# Designing a minibinder against a DUF4402 protein

The target is a DUF4402 domain-containing protein from Flavobacteriaceae.

Target sequence: MKKITLILLVSLISGTAFAQNSVTGEAQVNAEIVSPLGIASSGVLNFGTFTTSVNDATIVILPDGSEKNFSETDMVLPGDVFSVPTFTVTKSDNVAYSLELDVVDSPTLGENTLSLTNLTSTAGSANNSATSFTVGGTLNVPSDAAEGIYEGEVQVTVSYE

Starting binder: QPPPPPGEAEAYMLAYFEIVPKDGDGPGSEEKRRRQEAEAARRRLERLQRRLQRQLERQLRRQ

In silico complex, binder last:
Amino acid sequence: MKKITLILLVSLISGTAFAQNSVTGEAQVNAEIVSPLGIASSGVLNFGTFTTSVNDATIVILPDGSEKNFSETDMVLPGDVFSVPTFTVTKSDNVAYSLELDVVDSPTLGENTLSLTNLTSTAGSANNSATSFTVGGTLNVPSDAAEGIYEGEVQVTVSYE
Amino acid sequence: QPPPPPGEAEAYMLAYFEIVPKDGDGPGSEEKRRRQEAEAARRRLERLQRRLQRQLERQLRRQ
């Protein structure tokens, strides 16, 4: 029992350490024969590359990844790209689940921290039956935000109802 | 932290973006970017290590 549990933990760490697409995380979910609740992630919430505005601004990515909307157009750069992560849920048939989204590490670069708010998903907060969903959110960009690469982290929790 | 109950599961996702200068890149900007990417990667690994350590501690306590 102990040794099997440790092997599974090591495999999970290896997957998440190298693949921002989380493909190895999905492989580990496949080892579960009974219907425990499981979740695996693929991809990232990527707000892309932009400049600051003369005004404090927001960038909204819709949860289905269909749109990225800037509150201020002077932020926009040519060739703008963005993405949303996909989550795959392993569950028992006909059992609903609830969903909680939490920012566990606000986007940070050195001493600079920006606010990530209003996390949304294509699955609502309760009474969900979908085996996959995607997540969007709102990035708050002050006019004086420091240049550079920011990285934060979001925790997704699913629970049987 | 106690292990999650059998009817609960969690996953993590990164939030990521880059803010660039309005006037374009100055001297040394590529080196600065590489340092920032390395710092972000290091922070990601530290978060993963903390999660693994907690998971291992939970498994050892069950014995």

All structures and binding changes here are computed predictions, not measurements.

## The binder's strand and helix

The first variant applies E8D + L14M + L52D to the starting design, our initial baseline. On the binder's strand, Glu8 touches target Thr157, and Leu14 lies against target Val44 and Glu151. Leu52, on the helix, has no steady partner. Predicted binding is unchanged, so the edits are dropped: only an improvement replaces the baseline. Asp8 touches target Ser159 instead, while Met14 keeps leucine's contacts, as suits an exchange between similar hydrophobic side chains.

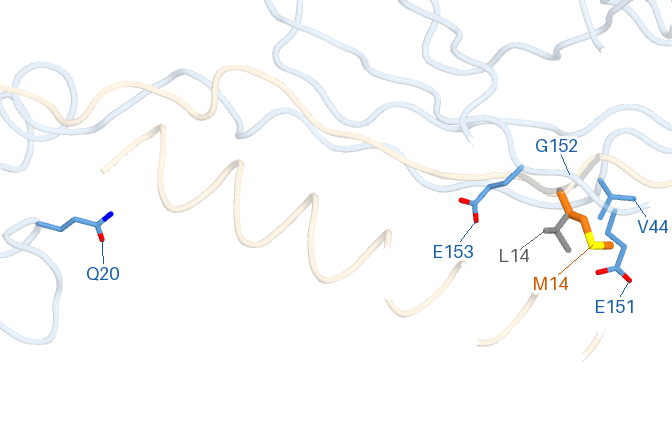
L14M, with the old side chain in gray, the new one in orange, and target residues including Val44 and Glu151 in blue. Dashes in these pictures mark polar contacts in a single prediction; the description keeps to bonds found in a majority of the models.

Next comes F17Q + R33K + Q36Y. The strand's Phe17 sits in a pocket of target Phe47, Phe50, Pro107, Leu114, Leu139 and Tyr150. On the helix, Arg33 grazes target Ile149, while Gln36 hydrogen-bonds to that residue's backbone and touches target Leu109. Should the binder carry these edits, its predicted affinity falls sharply. The model cannot place it reliably. A polar amide in a hydrophobic pocket is a plausible cause, though this variant cannot separate the edits.

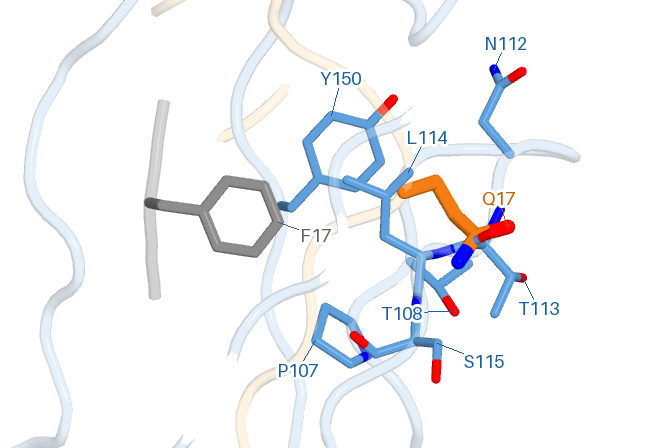
F17Q, with the variant overlaid on the earlier design's pose, near target Pro107, Leu114 and Tyr150.

In E10W + R47G + L56I, the strand's Glu10 starts out hydrogen-bonded to target Gln155. The helix's Arg47 forms salt bridges with target Asp105, Glu151 and Glu153, and its Leu56 has no steady contact. The variant is predicted to be affinity-neutral. Trp10 rests against Gln155 without the hydrogen bond, and Gly47 loses the bridges. Binder Arg54 now pairs with Asp105, which may partly compensate.

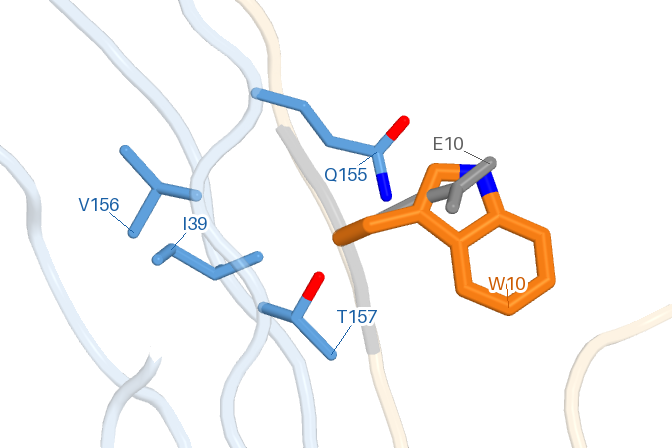
E10W beside target Ile39, Gln155, Val156 and Thr157.

V20I + R33L + L45V reaches into the loop after the strand, where Val20 touches target Thr49 and pairs with the backbone of target Phe50. Binder Arg33 only brushes target Ile149, and binder Leu45 has no steady partner. Engineered into the baseline, these edits preserve modelled binding. Ile20 keeps valine's contacts and extends to target Leu77, so an added contact need not bring a gain.

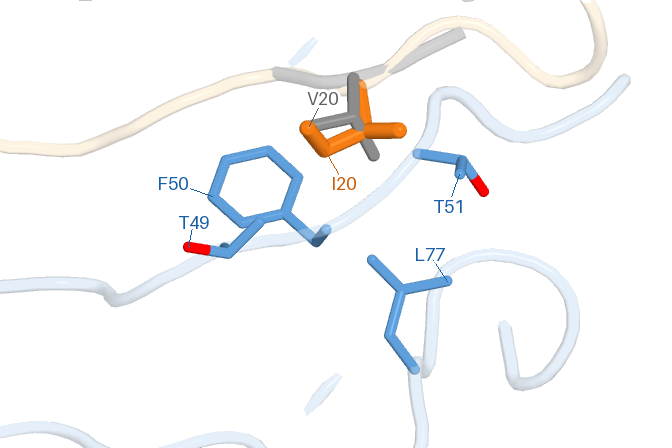
V20I with target Thr49, Phe50, Thr51 and Leu77.

F17Y + I19L + L45F changes the pocket residue Phe17, the helix's Leu45, and the strand's Ile19, which lies against target Phe50, Glu147 and Tyr150. With these edits in place, the binder is predicted to underperform the baseline by a wide margin. No dependable bound structure emerges. Burying tyrosine's hydroxyl may be costly, but the altered branching at position 19 could also matter.

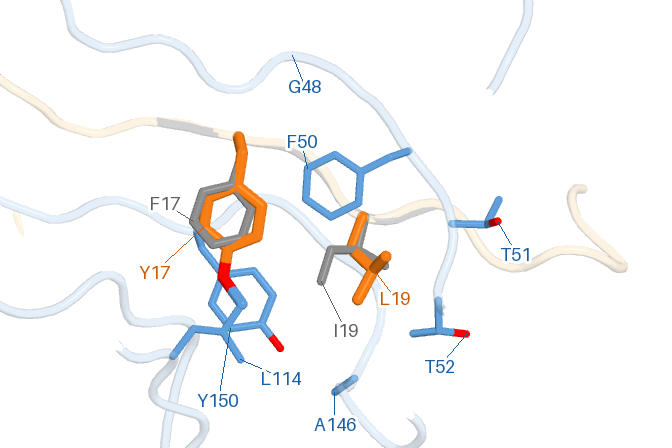
F17Y and I19L among target residues including Phe50, Leu114 and Tyr150.

## Around target Glu151 and the hydrophobic pocket

The R44A variant is built from the baseline, where Arg44 of the helix forms a salt bridge with target Glu151. Toward the target, it is predicted to be neither stronger nor weaker. Ala44 makes no steady contact, and binder Arg47 sits less closely against target Asp105. The lost bridge seems dispensable, perhaps because Arg47 also pairs with Glu151.

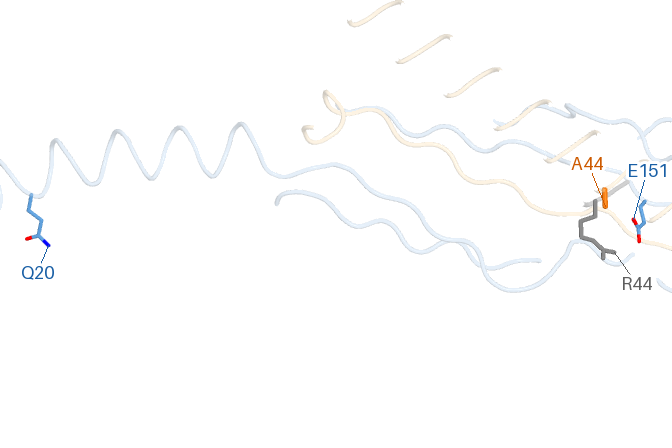
R44A with target Gln20 and Glu151.

Y16R edits the strand, where Tyr16 leans on target Ile149 and makes backbone hydrogen bonds with target Leu45 and Phe47. Predicted binding improves, and this variant becomes the baseline. Arg16 keeps the backbone bonds and trades the Ile149 contact for a salt bridge with target Glu151. Binder Arg47 lets go of that glutamate, and binder Tyr12 loses a hydrogen bond to target Gln155. The strand, anchored by its backbone, probably holds a positive charge in a good position beside this acidic patch.

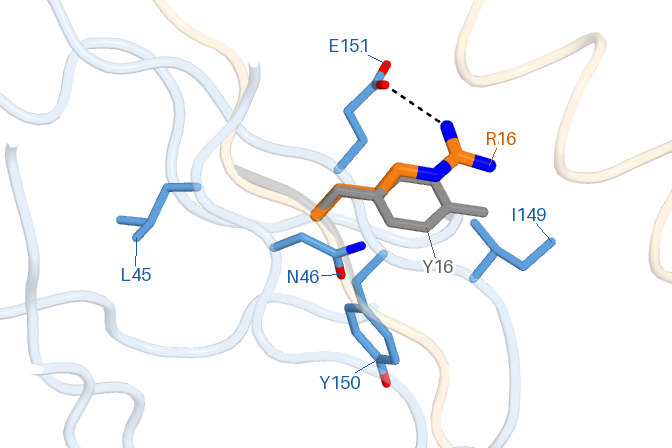
Y16R near target Leu45, Asn46, Ile149 and Glu151.

F17Y + E18P + R47M alters Phe17 in the pocket and its neighbor Glu18, whose backbone pairs with target Gly48 and Phe50. Binder Arg47 currently bridges to target Asp105 and Glu153. Should the binder carry all three edits, its affinity is expected to fall steeply. Its placement becomes uncertain, so new contacts cannot be read. Proline lacks the amide hydrogen used in strand pairing, which may compound any cost of the hydroxyl at position 17.

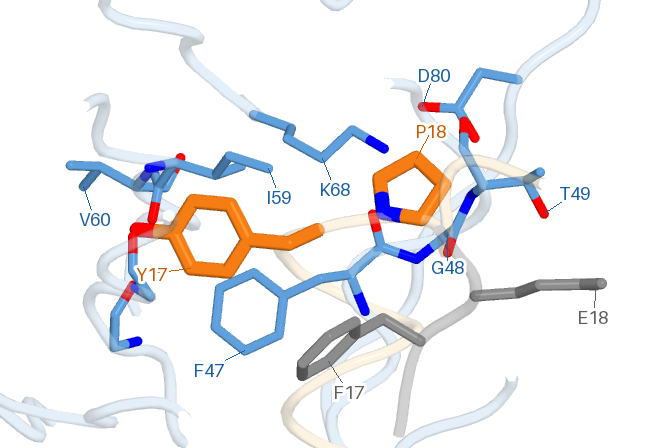
F17Y and E18P, with the variant overlaid on the earlier design's pose, near target Phe47, Gly48 and Thr49.

Q55R lies far along the helix, where Gln55 has no lasting contact with the target. The prediction classes it as affinity-neutral. Arg55 finds no partner either, and although binder Arg47 regains its bridge to target Glu151, no benefit follows.

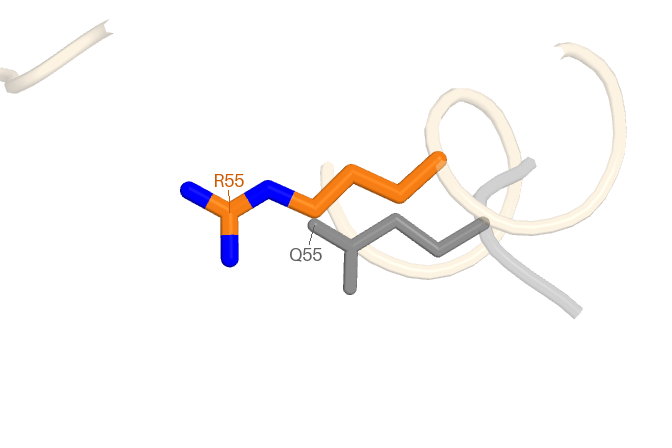
Q55R, with no target residue close enough to be drawn.

F17L replaces only the aromatic ring that fills the hydrophobic pocket. Engineered into the baseline, the edit preserves predicted binding, and Phe17 stays. Leu17 no longer reaches target Phe47 or Pro107, but still meets target Phe50, Leu114, Leu139 and Tyr150. This suggests that the pocket needs a nonpolar occupant of suitable size, which need not be aromatic.

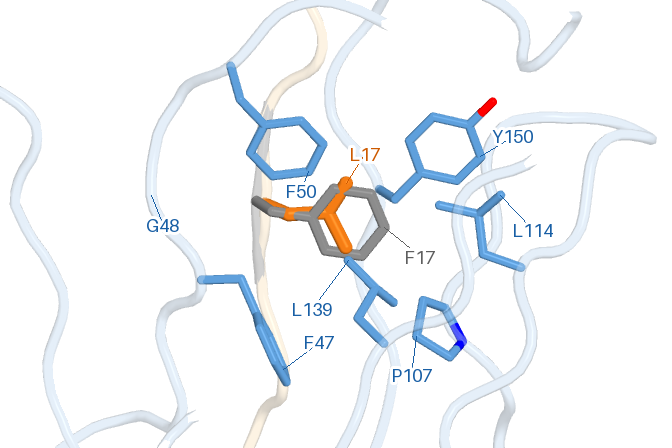
F17L among target Phe47, Phe50, Pro107, Leu114, Leu139 and Tyr150.

## The middle of the strand and the helix beside it

Consider Y12K + Q36I. The strand's Tyr12 lies across target Glu153 and Gln155, while the helix's Gln36 touches target Leu109 and Gly148 and hydrogen-bonds to the backbone of target Ile149. With both edits in place, the binder is predicted to underperform the baseline. Lys12 keeps tyrosine's partners, but Ile36 cannot make the hydrogen bond and only skims Ile149. Binder Leu14 and Glu37 also lose contacts. A loosened helix is a reasonable explanation, though losing the ring at position 12 may contribute.

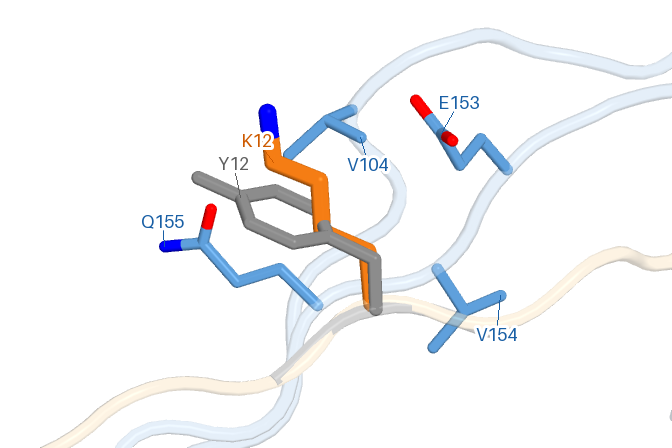
Y12K with target Val104, Glu153, Val154 and Gln155.

In M13F + A15G + A38E, the strand's Met13 starts among target Leu45, Pro85, Phe87, Val135 and Val154. Binder Ala15 pairs with the backbone of target Gly152, and the helix's Ala38 has no steady partner. Built from the baseline, the variant is modelled as neither stronger nor weaker. Phe13 keeps methionine's neighbors and adds target Val156, while Gly15 retains the backbone pairing. The site around position 13 apparently has room for a ring.

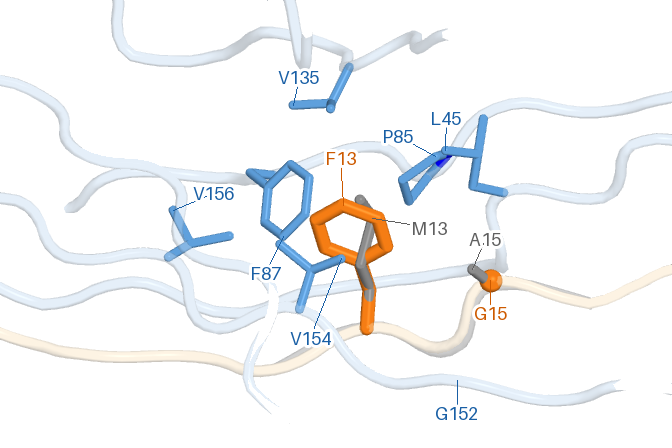
M13F and A15G with target residues including Pro85, Phe87, Gly152 and Val154.

A15F again changes Ala15, which holds target Gly152 through its backbone. Predicted binding weakens relative to the baseline. Phe15 gains many neighbors, including target Leu45, Val103, Pro107, Leu116 and Val154. However, binder Leu14 loses target Glu151, and binder Gln36 loses its hydrogen bond to target Ile149. Accommodating the ring probably disturbs the surrounding fit more than the new contacts repay.

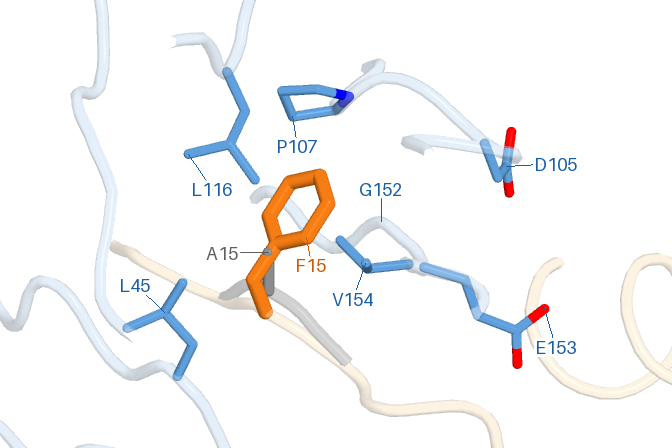
A15F among target residues including Leu45, Pro107, Leu116 and Val154.

A40Y enlarges a helix residue, Ala40, that rests against target Glu151. Should the binder carry it, computed affinity holds steady. Tyr40 hydrogen-bonds to the backbones of target Thr108 and Ile149 and lies along target Ile149, Tyr150 and Glu151. Binder Gln36, Arg43 and Arg47 each give up some contact, so gains and losses may cancel.

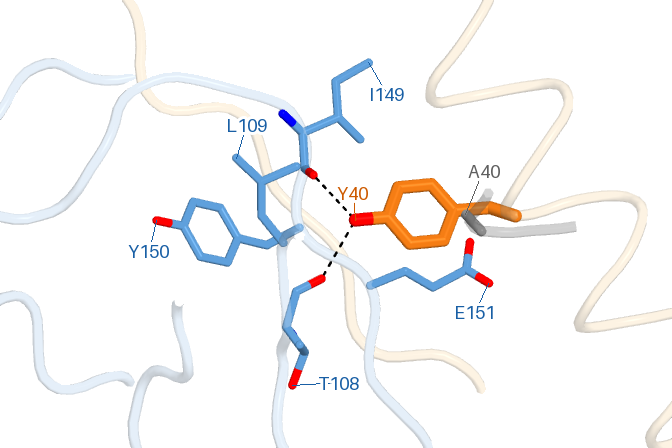
A40Y with target Thr108, Leu109, Ile149, Tyr150 and Glu151.

A11I + P21E + E37N spans strand, loop and helix. Ala11 faces target Ile39 and Phe87, Pro21 touches target Glu147, and Glu37 touches target Ile149. The variant is predicted to be affinity-reducing. Ile11 adds contacts with target Ala40 and Ser41, but binder Tyr12 loses its hydrogen bond to Ser41. Glu21 puts a negative charge near Glu147, Asn37 scarcely reaches Ile149, and binder Gln36 loses its bond there. Crowding, repulsion and a looser helix could each contribute.

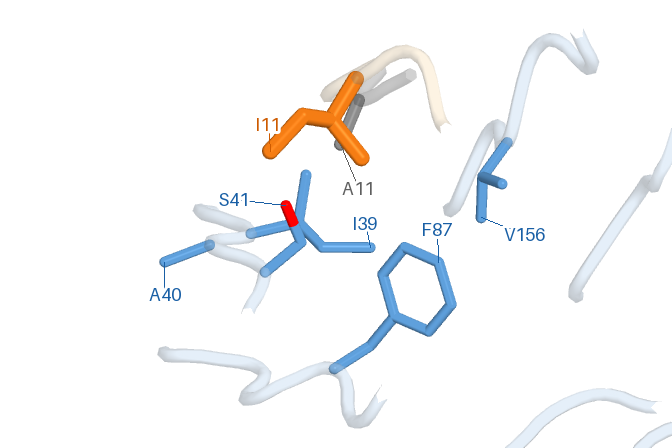
A11I with target Ile39, Ala40, Ser41, Phe87 and Val156.

M13H + Q36D revisits Met13, in the site around target Pro85 and Phe87, and Gln36, beside target Leu109 and Ile149. Engineered into the baseline, the pair tightens predicted binding and is carried forward. His13 keeps methionine's neighbors. Asp36 lies against Leu109 and Ile149 and still hydrogen-bonds to the Ile149 backbone. Binder Lys32 gains a hydrogen bond to the backbone of target Glu147, and binder Ile19 reaches target Thr51. The shorter aspartate may draw the helix closer, but neither edit can be credited alone.

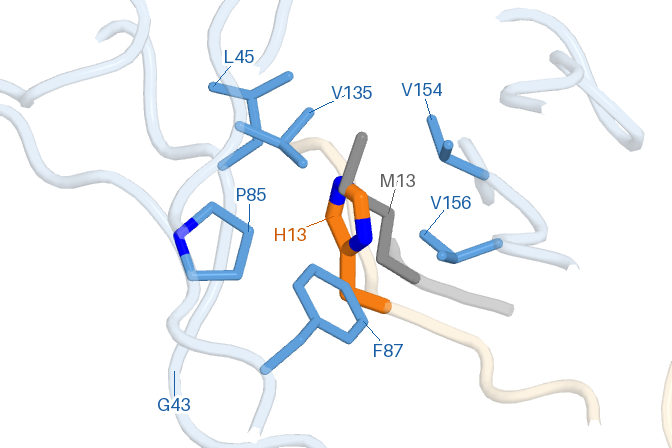
M13H among target Leu45, Pro85, Phe87, Val135 and Val154.

## The periphery and the strand's aromatic residues

Q1N + S29A + A38E changes the binder's first residue and two helix positions, none in steady contact with the target. With these edits in place, the binder is predicted to outbind the baseline, and replaces it. The new residues have no steady partners either, and binder Ile19 loses its contact with target Thr51. The contacts do not explain this gain.

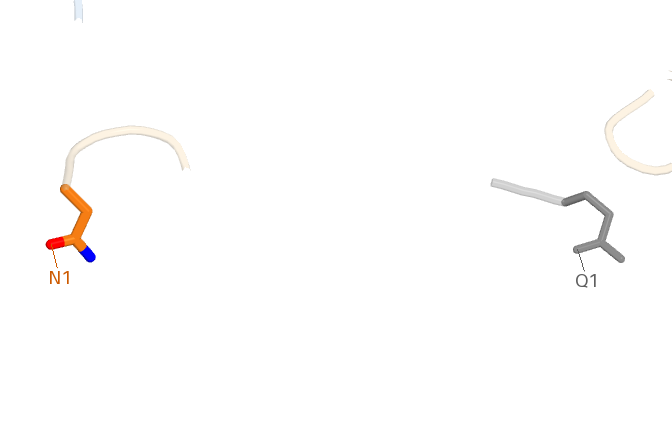
Q1N, with the earlier binder overlaid on the variant's pose and no target residue close enough to be drawn.

The Y12D variant is built from this baseline, where Tyr12 covers target Val104, Glu153 and Gln155. It is predicted to be much the weaker binder. Asp12 keeps the backbone bond to target Ser41 and hydrogen-bonds to Gln155, but loses Val104 and sits close to the negative Glu153. Charge repulsion and the loss of a broad contact surface are the likely causes.

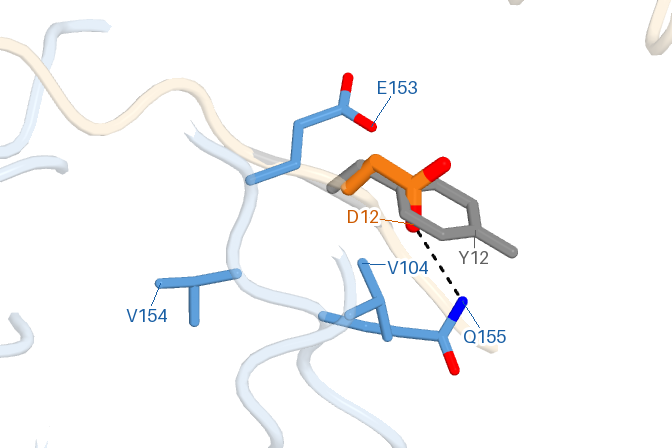
Y12D with target Val104, Glu153, Val154 and Gln155.

F17Q now appears alone, replacing the ring enclosed by target Phe47, Phe50, Leu114 and their pocket neighbors. Predicted binding weakens greatly relative to the baseline. Gln17 still occupies the pocket and hydrogen-bonds to the backbone of target Tyr150, but loses Leu114, while binder Glu10, Tyr12 and Leu14 lose contacts along the strand. Since leucine is tolerated here, the likely cost is stripping water from a polar group to bury it.

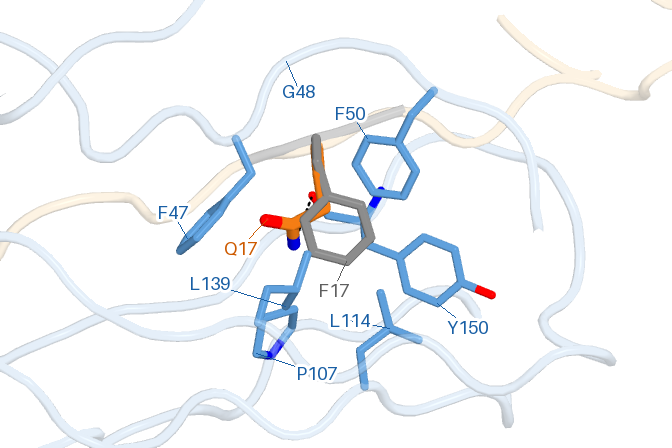
F17Q among target Phe47, Phe50, Pro107, Leu114, Leu139 and Tyr150.

## The interface as a whole

The best design carries Q1N + M13H + Y16R + S29A + Q36D + A38E and is predicted to bind far better than the starting design, with a confidently modelled interface.

Final binder: NPPPPPGEAEAYHLARFEIVPKDGDGPGAEEKRRRDEEEAARRRLERLQRRLQRQLERQLRRQ

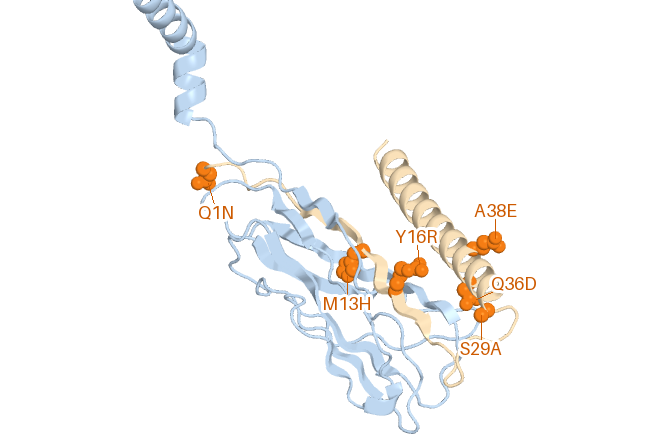
The final complex, with the target in pale blue, the binder in pale orange and side chains that differ from the start as orange spheres.

The predictions favor a binder strand that pairs through its backbone with the target on both sides, along target Leu45 to Phe50 and Gly148 to Tyr160. Proline within that strand is probably best avoided. Binder position 17 needs a nonpolar side chain, phenylalanine or leucine. Glutamine is strongly disfavored there, and tyrosine is suspect, though it appears only alongside other edits. Position 15 should stay small, while position 13 accepts methionine, phenylalanine or histidine. Alanine at 11 and isoleucine at 19 are the cautious choices.

Near the target's acidic patch, the predictions favor arginine at binder position 16, paired with target Glu151, and tyrosine at 12. Avoid an acid at 12, beside target Glu153, and possibly at 21, beside target Glu147.

On the helix, they favor a residue at 36 that can hydrogen-bond to the backbone of target Ile149, as aspartate does in the best design. The salt bridges from binder Arg44 or Arg47 appear individually dispensable. Extra bulk at the interface brings no predicted gain in these variants, and is best avoided where it displaces existing hydrogen bonds.